# Substitutions in a nanobody against a Bacteroidota AIG2-like protein

The target is a gamma-glutamylcyclotransferase AIG2-like domain-containing protein from Bacteroidota.

Target sequence: MQTSHLFVYGSLLSGFQSQAYEYIRKYFRLLGEATVNGTMYDMGEFPVVVPQKTGRVVRGELYQIINENEFSFAMAQLDDYEGLYPEEGEAVYYEREAVDVSFNNETLTAWVYWYNRDVSEKRIVESGDMREYLKGNKA

Starting nanobody, numbered sequentially rather than by an antibody scheme: QVQLQESGGGLVQAGGSLRLSCAVSGIAVSSFSMYWYRQAPGKQRELVAIIITGGYTYYADSAKGRFTISRDNTKNTVYLQMDNLKPEDTAVYYCNAFKNRVHYWGQGTQVTVSS

Folding the sequences together gives this model.
């Protein structure tokens, strides 16, 4: 599945203004809020999202590449940020997949970074929304 | 302590070539993604080339077909071969090492392309 759309749900969200977000804004434009089928887990300090089909959705943002010719170059930077280029023997915590997302009551294909380690003992974040998670988060 | 030192910049006529070098100490270039950025006067810094830990390379649209990033692991050095240079390539070029969401920067080398 091929697409030049990107769905984000964590540190890349526009409201966080991370350095990684600053790089994304150079290559992608924000289309708006969207959802993807998946399950958000509380890892203690930071939530993660996995592609488990539990009937839940994850809320995030949908982006579109500004210049199609730069897509591979932009994604190489994001893949590197997410740790997809390990040395031999290094752990890999994320992978990306092109999946259907819901945006404005339409279905679009977008890339999503999934957490790919064990979550079996972690609590589900029922809202599926990192911003709601952080509002409710107490130290 | 991580140090990156660029060299090989200078003045060159349009159509010419330059090879930039980035000598690295404190880390192994084979263990990091290595980036070349440039910054022209009055412009924001831009990424022009990447070589990732596995050796695959990626280029900005403005550099494709003209620039080649490479590395020599035995000399712990990264190169940027720049061919068919244009006045628009005039900038300070910076070497950068990236791993685990941390960037290490060199001090830069000036490239000036005359028409």

None of these binders has been made or tested, and all structures and binding effects are computed predictions.

## 1. Mutant p.Tyr58Lys

The CDR2 substitution p.Tyr58Lys is predicted to impair binding severely. In the starting nanobody, Tyr58 rests against Phe73 and Ala76 on a target helix, whereas the lysine mutant cannot be placed reliably. A flexible, charged chain is probably a poor partner for this nonpolar patch. The starting sequence remains the working design, on which each mutant is built and against which it is judged.

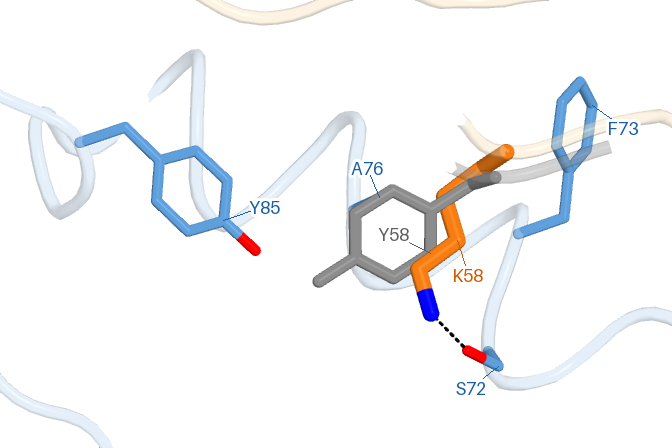
Close-up of p.Tyr58Lys, with the old side chain in gray, the new one in orange and target Ser72, Phe73, Ala76 and Tyr85 in blue. In every panel, a dashed line is a polar contact in that particular model; the text follows the consensus of the predictions, so the two can differ.

## 2. Mutant p.Tyr58Arg

With p.Tyr58Arg, the nanobody comes out far behind in the prediction. Arginine can stack on aromatic rings, but no dependable model emerges to show it taking over tyrosine's contacts with target Phe73 and Ala76. As with lysine, burying a charge may cost too much.

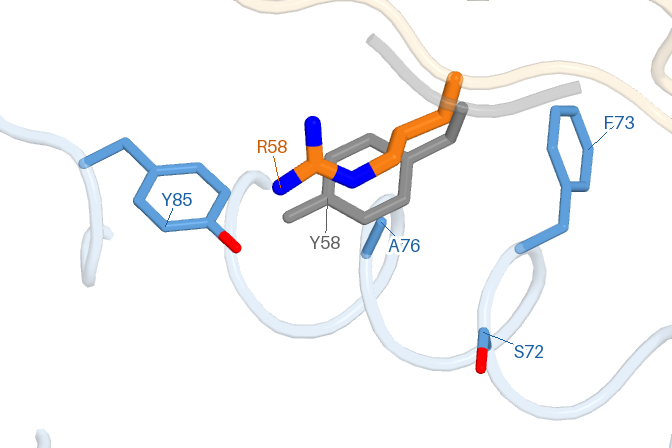
Binder p.Tyr58Arg beside target Ser72, Phe73, Ala76 and Tyr85.

## 3. Mutant p.Ser31Glu

In CDR1, p.Ser31Glu leaves predicted binding essentially unchanged. Serine's hydrogen bond to target Glu87 gives way to a packing contact that brings like charges close together. That looks unfavorable, so the contacts do not readily explain the tolerance. The working design keeps Ser31.

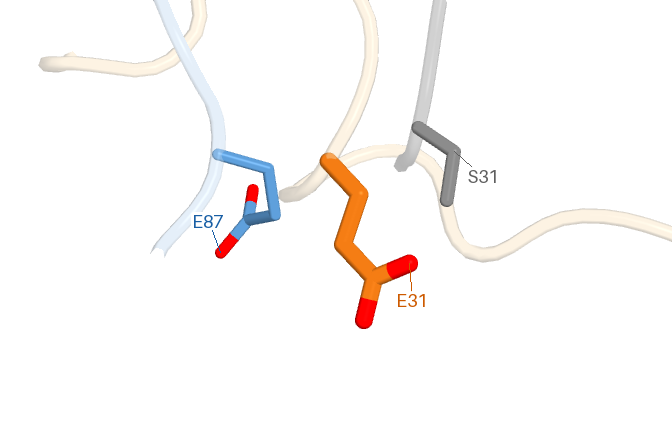
Binder p.Ser31Glu with target Glu87.

## 4. Mutant p.Tyr58Leu

The p.Tyr58Leu mutant falls far behind in the prediction. The ring that lay against target Phe73 and Ala76 is gone, and the binding geometry becomes uncertain. Since leucine is nonpolar and uncharged, hydrophobicity alone seems insufficient: the patch may need a broad, flat ring.

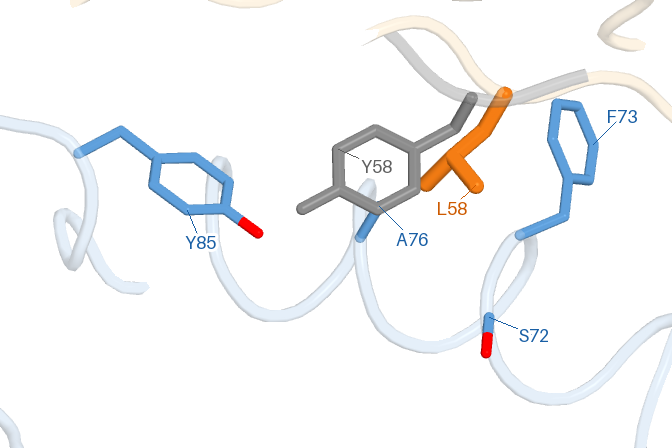
Binder p.Tyr58Leu near target Ser72, Phe73, Ala76 and Tyr85.

## 5. Mutant p.Ser33Ala

Removing a CDR1 hydroxyl through p.Ser33Ala is predicted to impair binding greatly. Binder Ser33 forms a hydrogen bond to Asp80 on a target helix, which alanine's side chain cannot do, and the mutant has no well-defined placement. So large an effect from so small a change suggests that this bond matters.

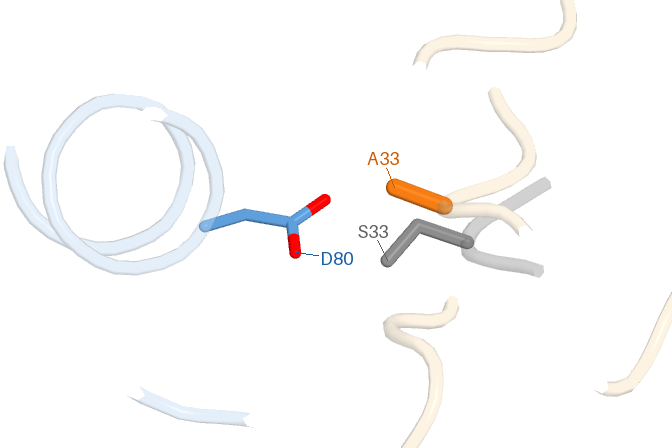
Binder p.Ser33Ala with target Asp80.

## 6. Mutant p.Thr53Glu, p.Tyr59Val, p.Arg101Val

Combining p.Thr53Glu and p.Tyr59Val in CDR2 with p.Arg101Val in CDR3 puts the mutant far behind in the prediction. In the working design, Thr53 hydrogen-bonds to the backbone of target Tyr85, and Tyr59 only grazes target Phe73. Binder Arg101 lies against target Tyr81, hydrogen-bonds to its backbone and forms a salt bridge with target Glu82.

The mutant's own contacts are unresolved. Losing the arginine and adding an acid near an acidic surface could both hurt, but their effects cannot be separated here.

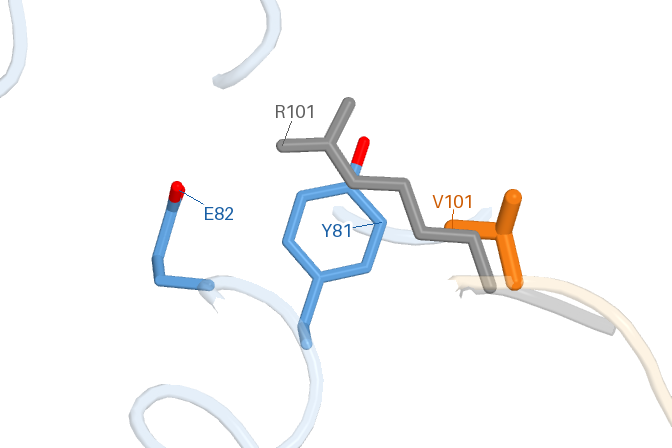
Binder p.Arg101Val, with the mutant overlaid on the earlier design's pose, beside target Tyr81 and Glu82.

## 7. Mutant p.Tyr58Phe

The substitution p.Tyr58Phe is predicted to improve binding. Phenylalanine meets target Phe73 and Ala76 just as tyrosine does, so the contacts alone do not account for the gain. It plausibly keeps the ring that lysine, arginine and leucine lack while shedding a hydroxyl that is costly to withdraw from water. Phe58 enters the working design.

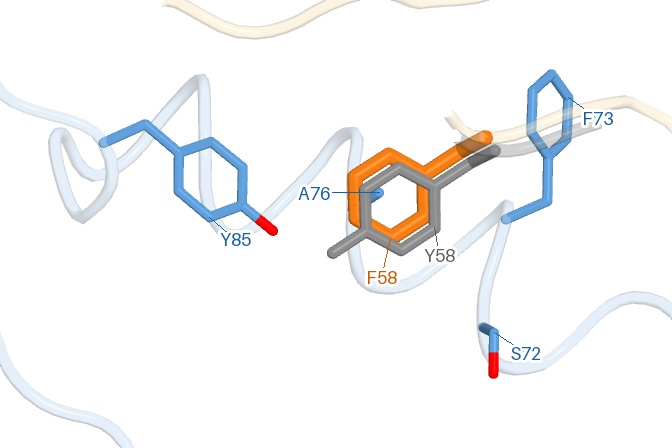
Binder p.Tyr58Phe alongside target Ser72, Phe73, Ala76 and Tyr85.

## 8. Mutant p.Ser31His, p.Tyr35Arg, p.Thr53Phe

Together, p.Ser31His and p.Tyr35Arg in CDR1 and p.Thr53Phe in CDR2 are predicted to impair binding sharply. Beforehand, binder Ser31 and Tyr35 hydrogen-bond to target Glu87 and Asp80, respectively, while Thr53 in the current working design leans on target Glu87. Afterward, there is no trustworthy arrangement to inspect. Crowding and lost hydrogen bonds are both possible, and no single substitution can be blamed.

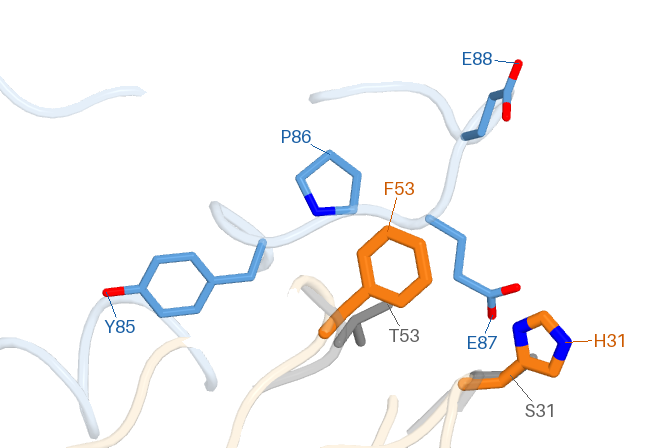
Binder p.Thr53Phe and p.Ser31His with target Tyr85, Pro86, Glu87 and Glu88.

## 9. Mutant p.Tyr35Lys

On its own, p.Tyr35Lys comes out far behind in the prediction. Binder Tyr35 hydrogen-bonds to target Asp80, and although lysine could in principle form a salt bridge there, the mutant finds no convincing fit. The rigid ring may position its hydroxyl in a way that a flexible, positive side chain cannot imitate.

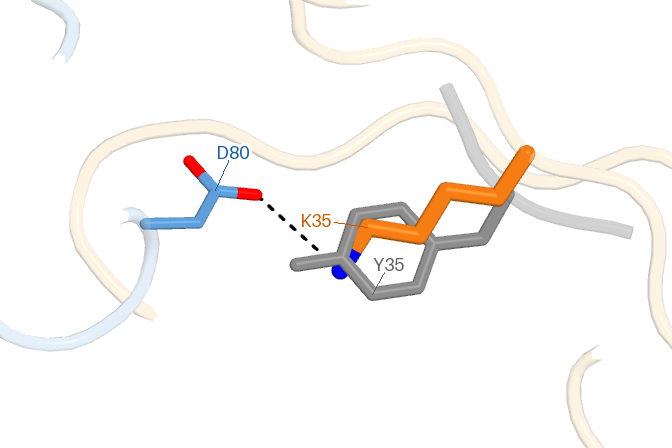
Binder p.Tyr35Lys beside target Asp80.

## 10. Mutant p.Ile52Phe

Enlarging a CDR2 side chain with p.Ile52Phe is predicted to impair binding heavily. Binder Ile52 sits against Tyr85 in a target loop, but with phenylalanine the nanobody's position is uncertain. The space is probably too tight for an added ring.

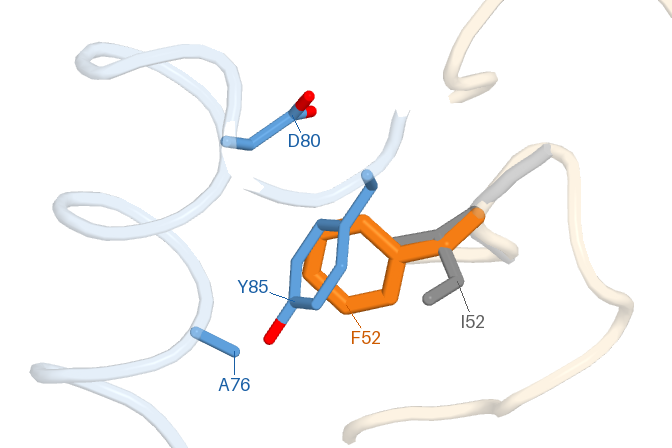
Binder p.Ile52Phe, superimposed on the earlier design's pose, with target Ala76, Asp80 and Tyr85.

## 11. Mutant p.Ile52Val

The p.Ile52Val mutant comes out ahead in the prediction. Valine, one carbon smaller, still touches target Tyr85, and binder Tyr56 and Phe58 now reach that residue too. Elsewhere, binder Asp61 loses contact with target Glu70. A smaller side chain may let CDR2 settle around target Tyr85, which would also fit the result with bulky phenylalanine. Val52 joins Phe58 in the working design.

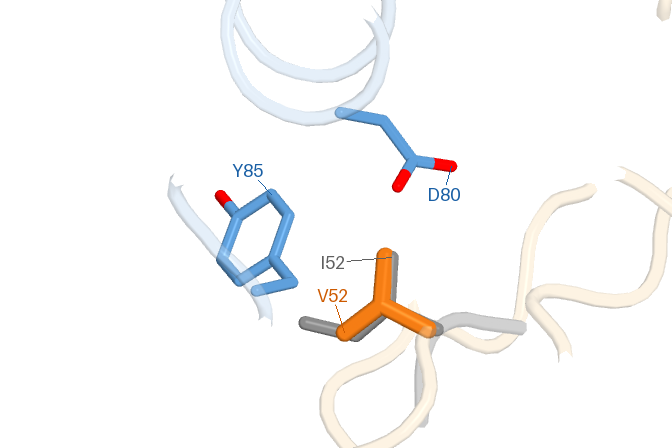
Binder p.Ile52Val near target Asp80 and Tyr85.

## 12. Mutant p.Thr53Glu

Made alone, p.Thr53Glu is predicted to impair binding strongly. Glutamate keeps threonine's contact with target Glu87 and adds a hydrogen bond to its backbone, while the backbone of binder Arg45 gains one to target Lys26. However, the new carboxylate lies near target Glu87 and Glu90. Repulsion probably outweighs the added bonds, a reminder that extra contacts need not help.

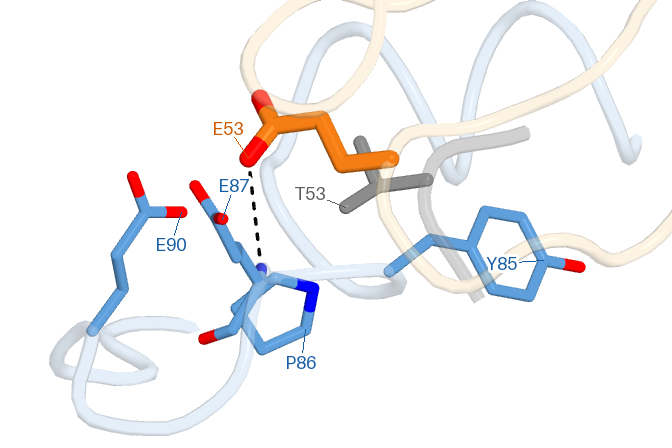
Binder p.Thr53Glu with target Tyr85, Pro86, Glu87 and Glu90.

## 13. Mutant p.Ser33Arg

The prediction places p.Ser33Arg far behind the working design. Serine's hydrogen bond to target Asp80 has no clear replacement, as the complex cannot be modelled with confidence. Arginine offers a complementary charge but is probably too long for a site that suits a small hydroxyl.

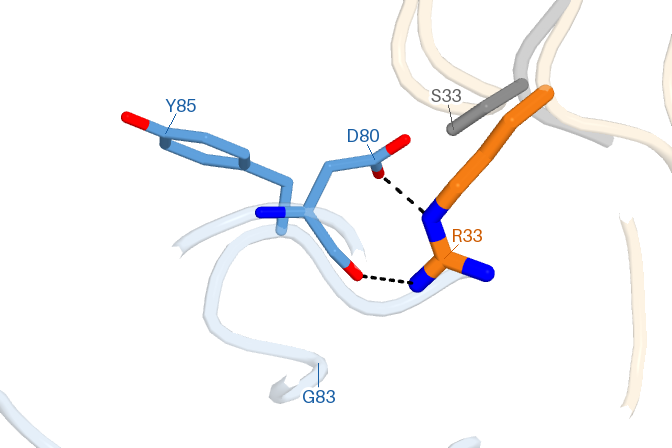
Binder p.Ser33Arg beside target Asp80, Gly83 and Tyr85.

## 14. Mutant p.Ser33Glu

At the same position, p.Ser33Glu is predicted to impair binding severely. It swaps a hydrogen-bond donor facing target Asp80 for a like charge, and no reliable geometry results. Taken with alanine and arginine, this suggests that position 33 needs both small size and a donor group.

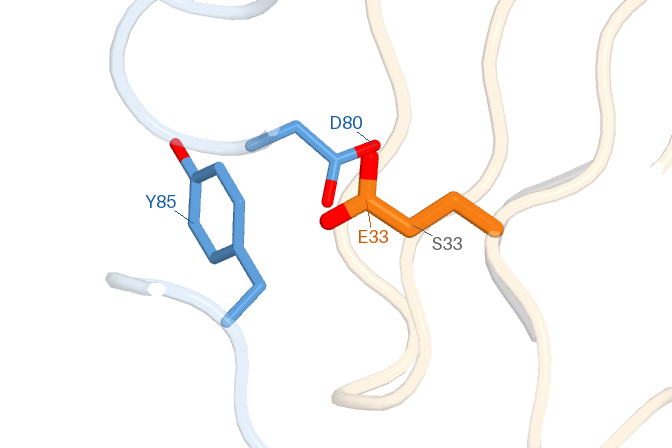
Binder p.Ser33Glu, overlaid on the earlier design's pose, with target Asp80 and Tyr85.

## 15. Mutant p.Val52Pro, p.Thr53Gly, p.Phe58Tyr

The CDR2 combination of p.Val52Pro, p.Thr53Gly and p.Phe58Tyr lands far behind in the prediction. In the working design, these positions cover target Tyr85, Glu87, Phe73 and Ala76; in the mutant, their contacts cannot be assigned. Restoring tyrosine reverses an earlier favorable substitution, and adjacent proline and glycine may reshape the loop, but the share of each is unknown.

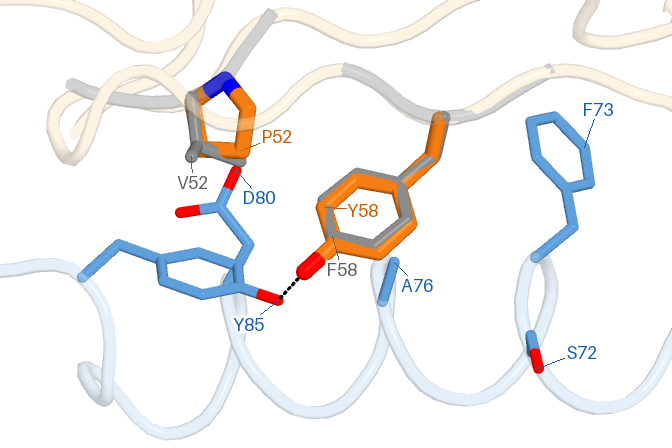
Binder p.Phe58Tyr and p.Val52Pro with target Ser72, Phe73, Ala76, Asp80 and Tyr85.

## 16. Mutant p.Ala28Thr, p.Thr53Val, p.Tyr56Asn

Introducing p.Ala28Thr in CDR1 with p.Thr53Val and p.Tyr56Asn in CDR2 is predicted to improve binding. Binder position 28 has no lasting contact with the target before or after. Val53 rests on target Glu87 as threonine did, and Asn56 gives up tyrosine's contact with target Tyr85.

These contacts do not explain the gain, and no substitution can be credited alone. All three pass into the working design.

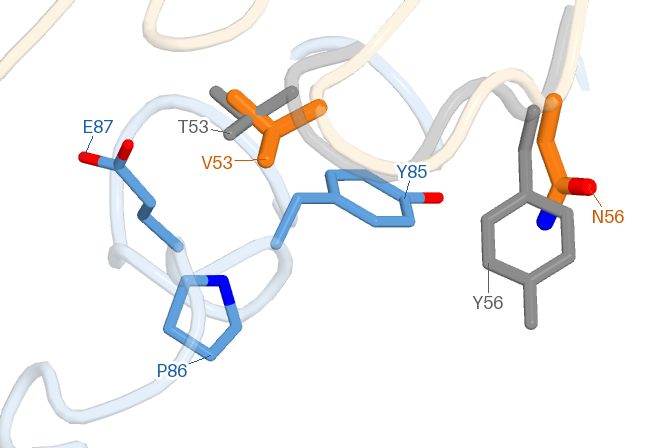
Binder p.Thr53Val and p.Tyr56Asn near target Tyr85, Pro86 and Glu87.

## 17. Mutant p.Val53Gly

With p.Val53Gly, the mutant drops far behind in the prediction. Valine's contact with target Glu87 disappears, as does the hydrogen bond from binder Arg101 to the backbone of target Tyr81. Glycine removes packing surface and may loosen the loop, with effects that reach CDR3. Val53 stays.

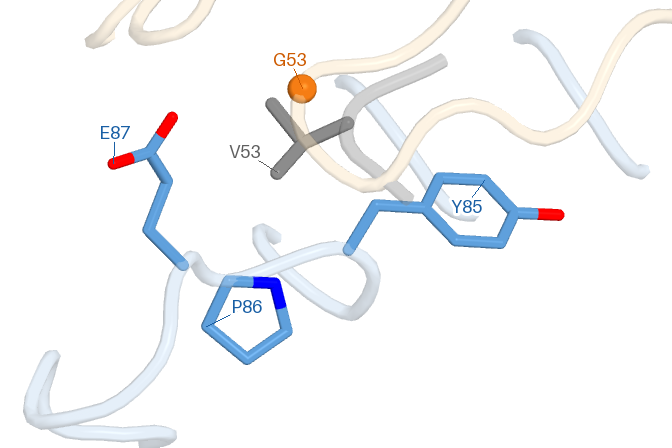
Binder p.Val53Gly beside target Tyr85, Pro86 and Glu87.

## The resulting design

The best design overall carries p.Ala28Thr, p.Ile52Val, p.Thr53Val, p.Tyr56Asn and p.Tyr58Phe. It comes out far ahead of the starting nanobody in the prediction, with a confidently modelled interface.

Final sequence: QVQLQESGGGLVQAGGSLRLSCAVSGITVSSFSMYWYRQAPGKQRELVAIIVVGGNTFYADSAKGRFTISRDNTKNTVYLQMDNLKPEDTAVYYCNAFKNRVHYWGQGTQVTVSS

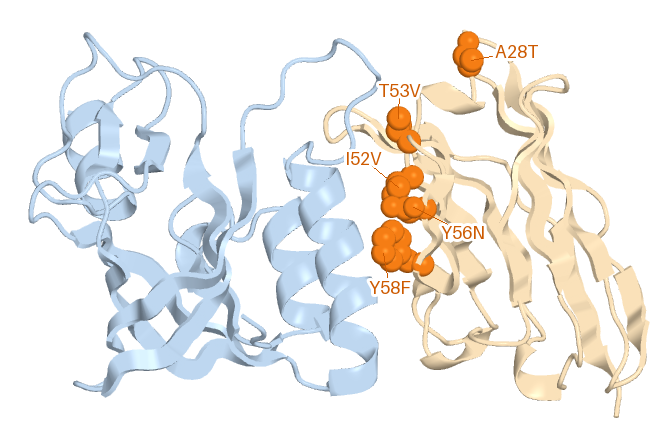
The whole final complex, with the target in pale blue, the binder in pale orange and side chains that differ from the start as orange spheres.

## What this target wants from a binder

The predictions favor nonpolar cover for target Phe73, supplied by binder Leu47, Ile50, Phe58 and Ala60. Position 58, which also meets target Ala76 and Tyr85, does best with phenylalanine. Compact, branched side chains suit positions 52 and 53, where valines lie against target Tyr85 and Glu87.

The favored designs also keep partners for the target's acids. Binder Ser33 and Tyr35 offer hydroxyls to target Asp80, while the more tolerant Ser31 bonds to target Glu87. In CDR3, Lys99 forms salt bridges with target Glu87 and Glu90, and Arg101 with target Glu82. Binder Phe98 covers target Asp80 and Tyr81, and His103 hydrogen-bonds to target Tyr23, though no mutant isolates these CDR3 roles.

The predictions argue against losing the ring at binder position 58, adding bulk at 52, placing glutamate or glycine at 53, and trading the hydroxyls at 33 and 35 for charged groups, even complementary ones.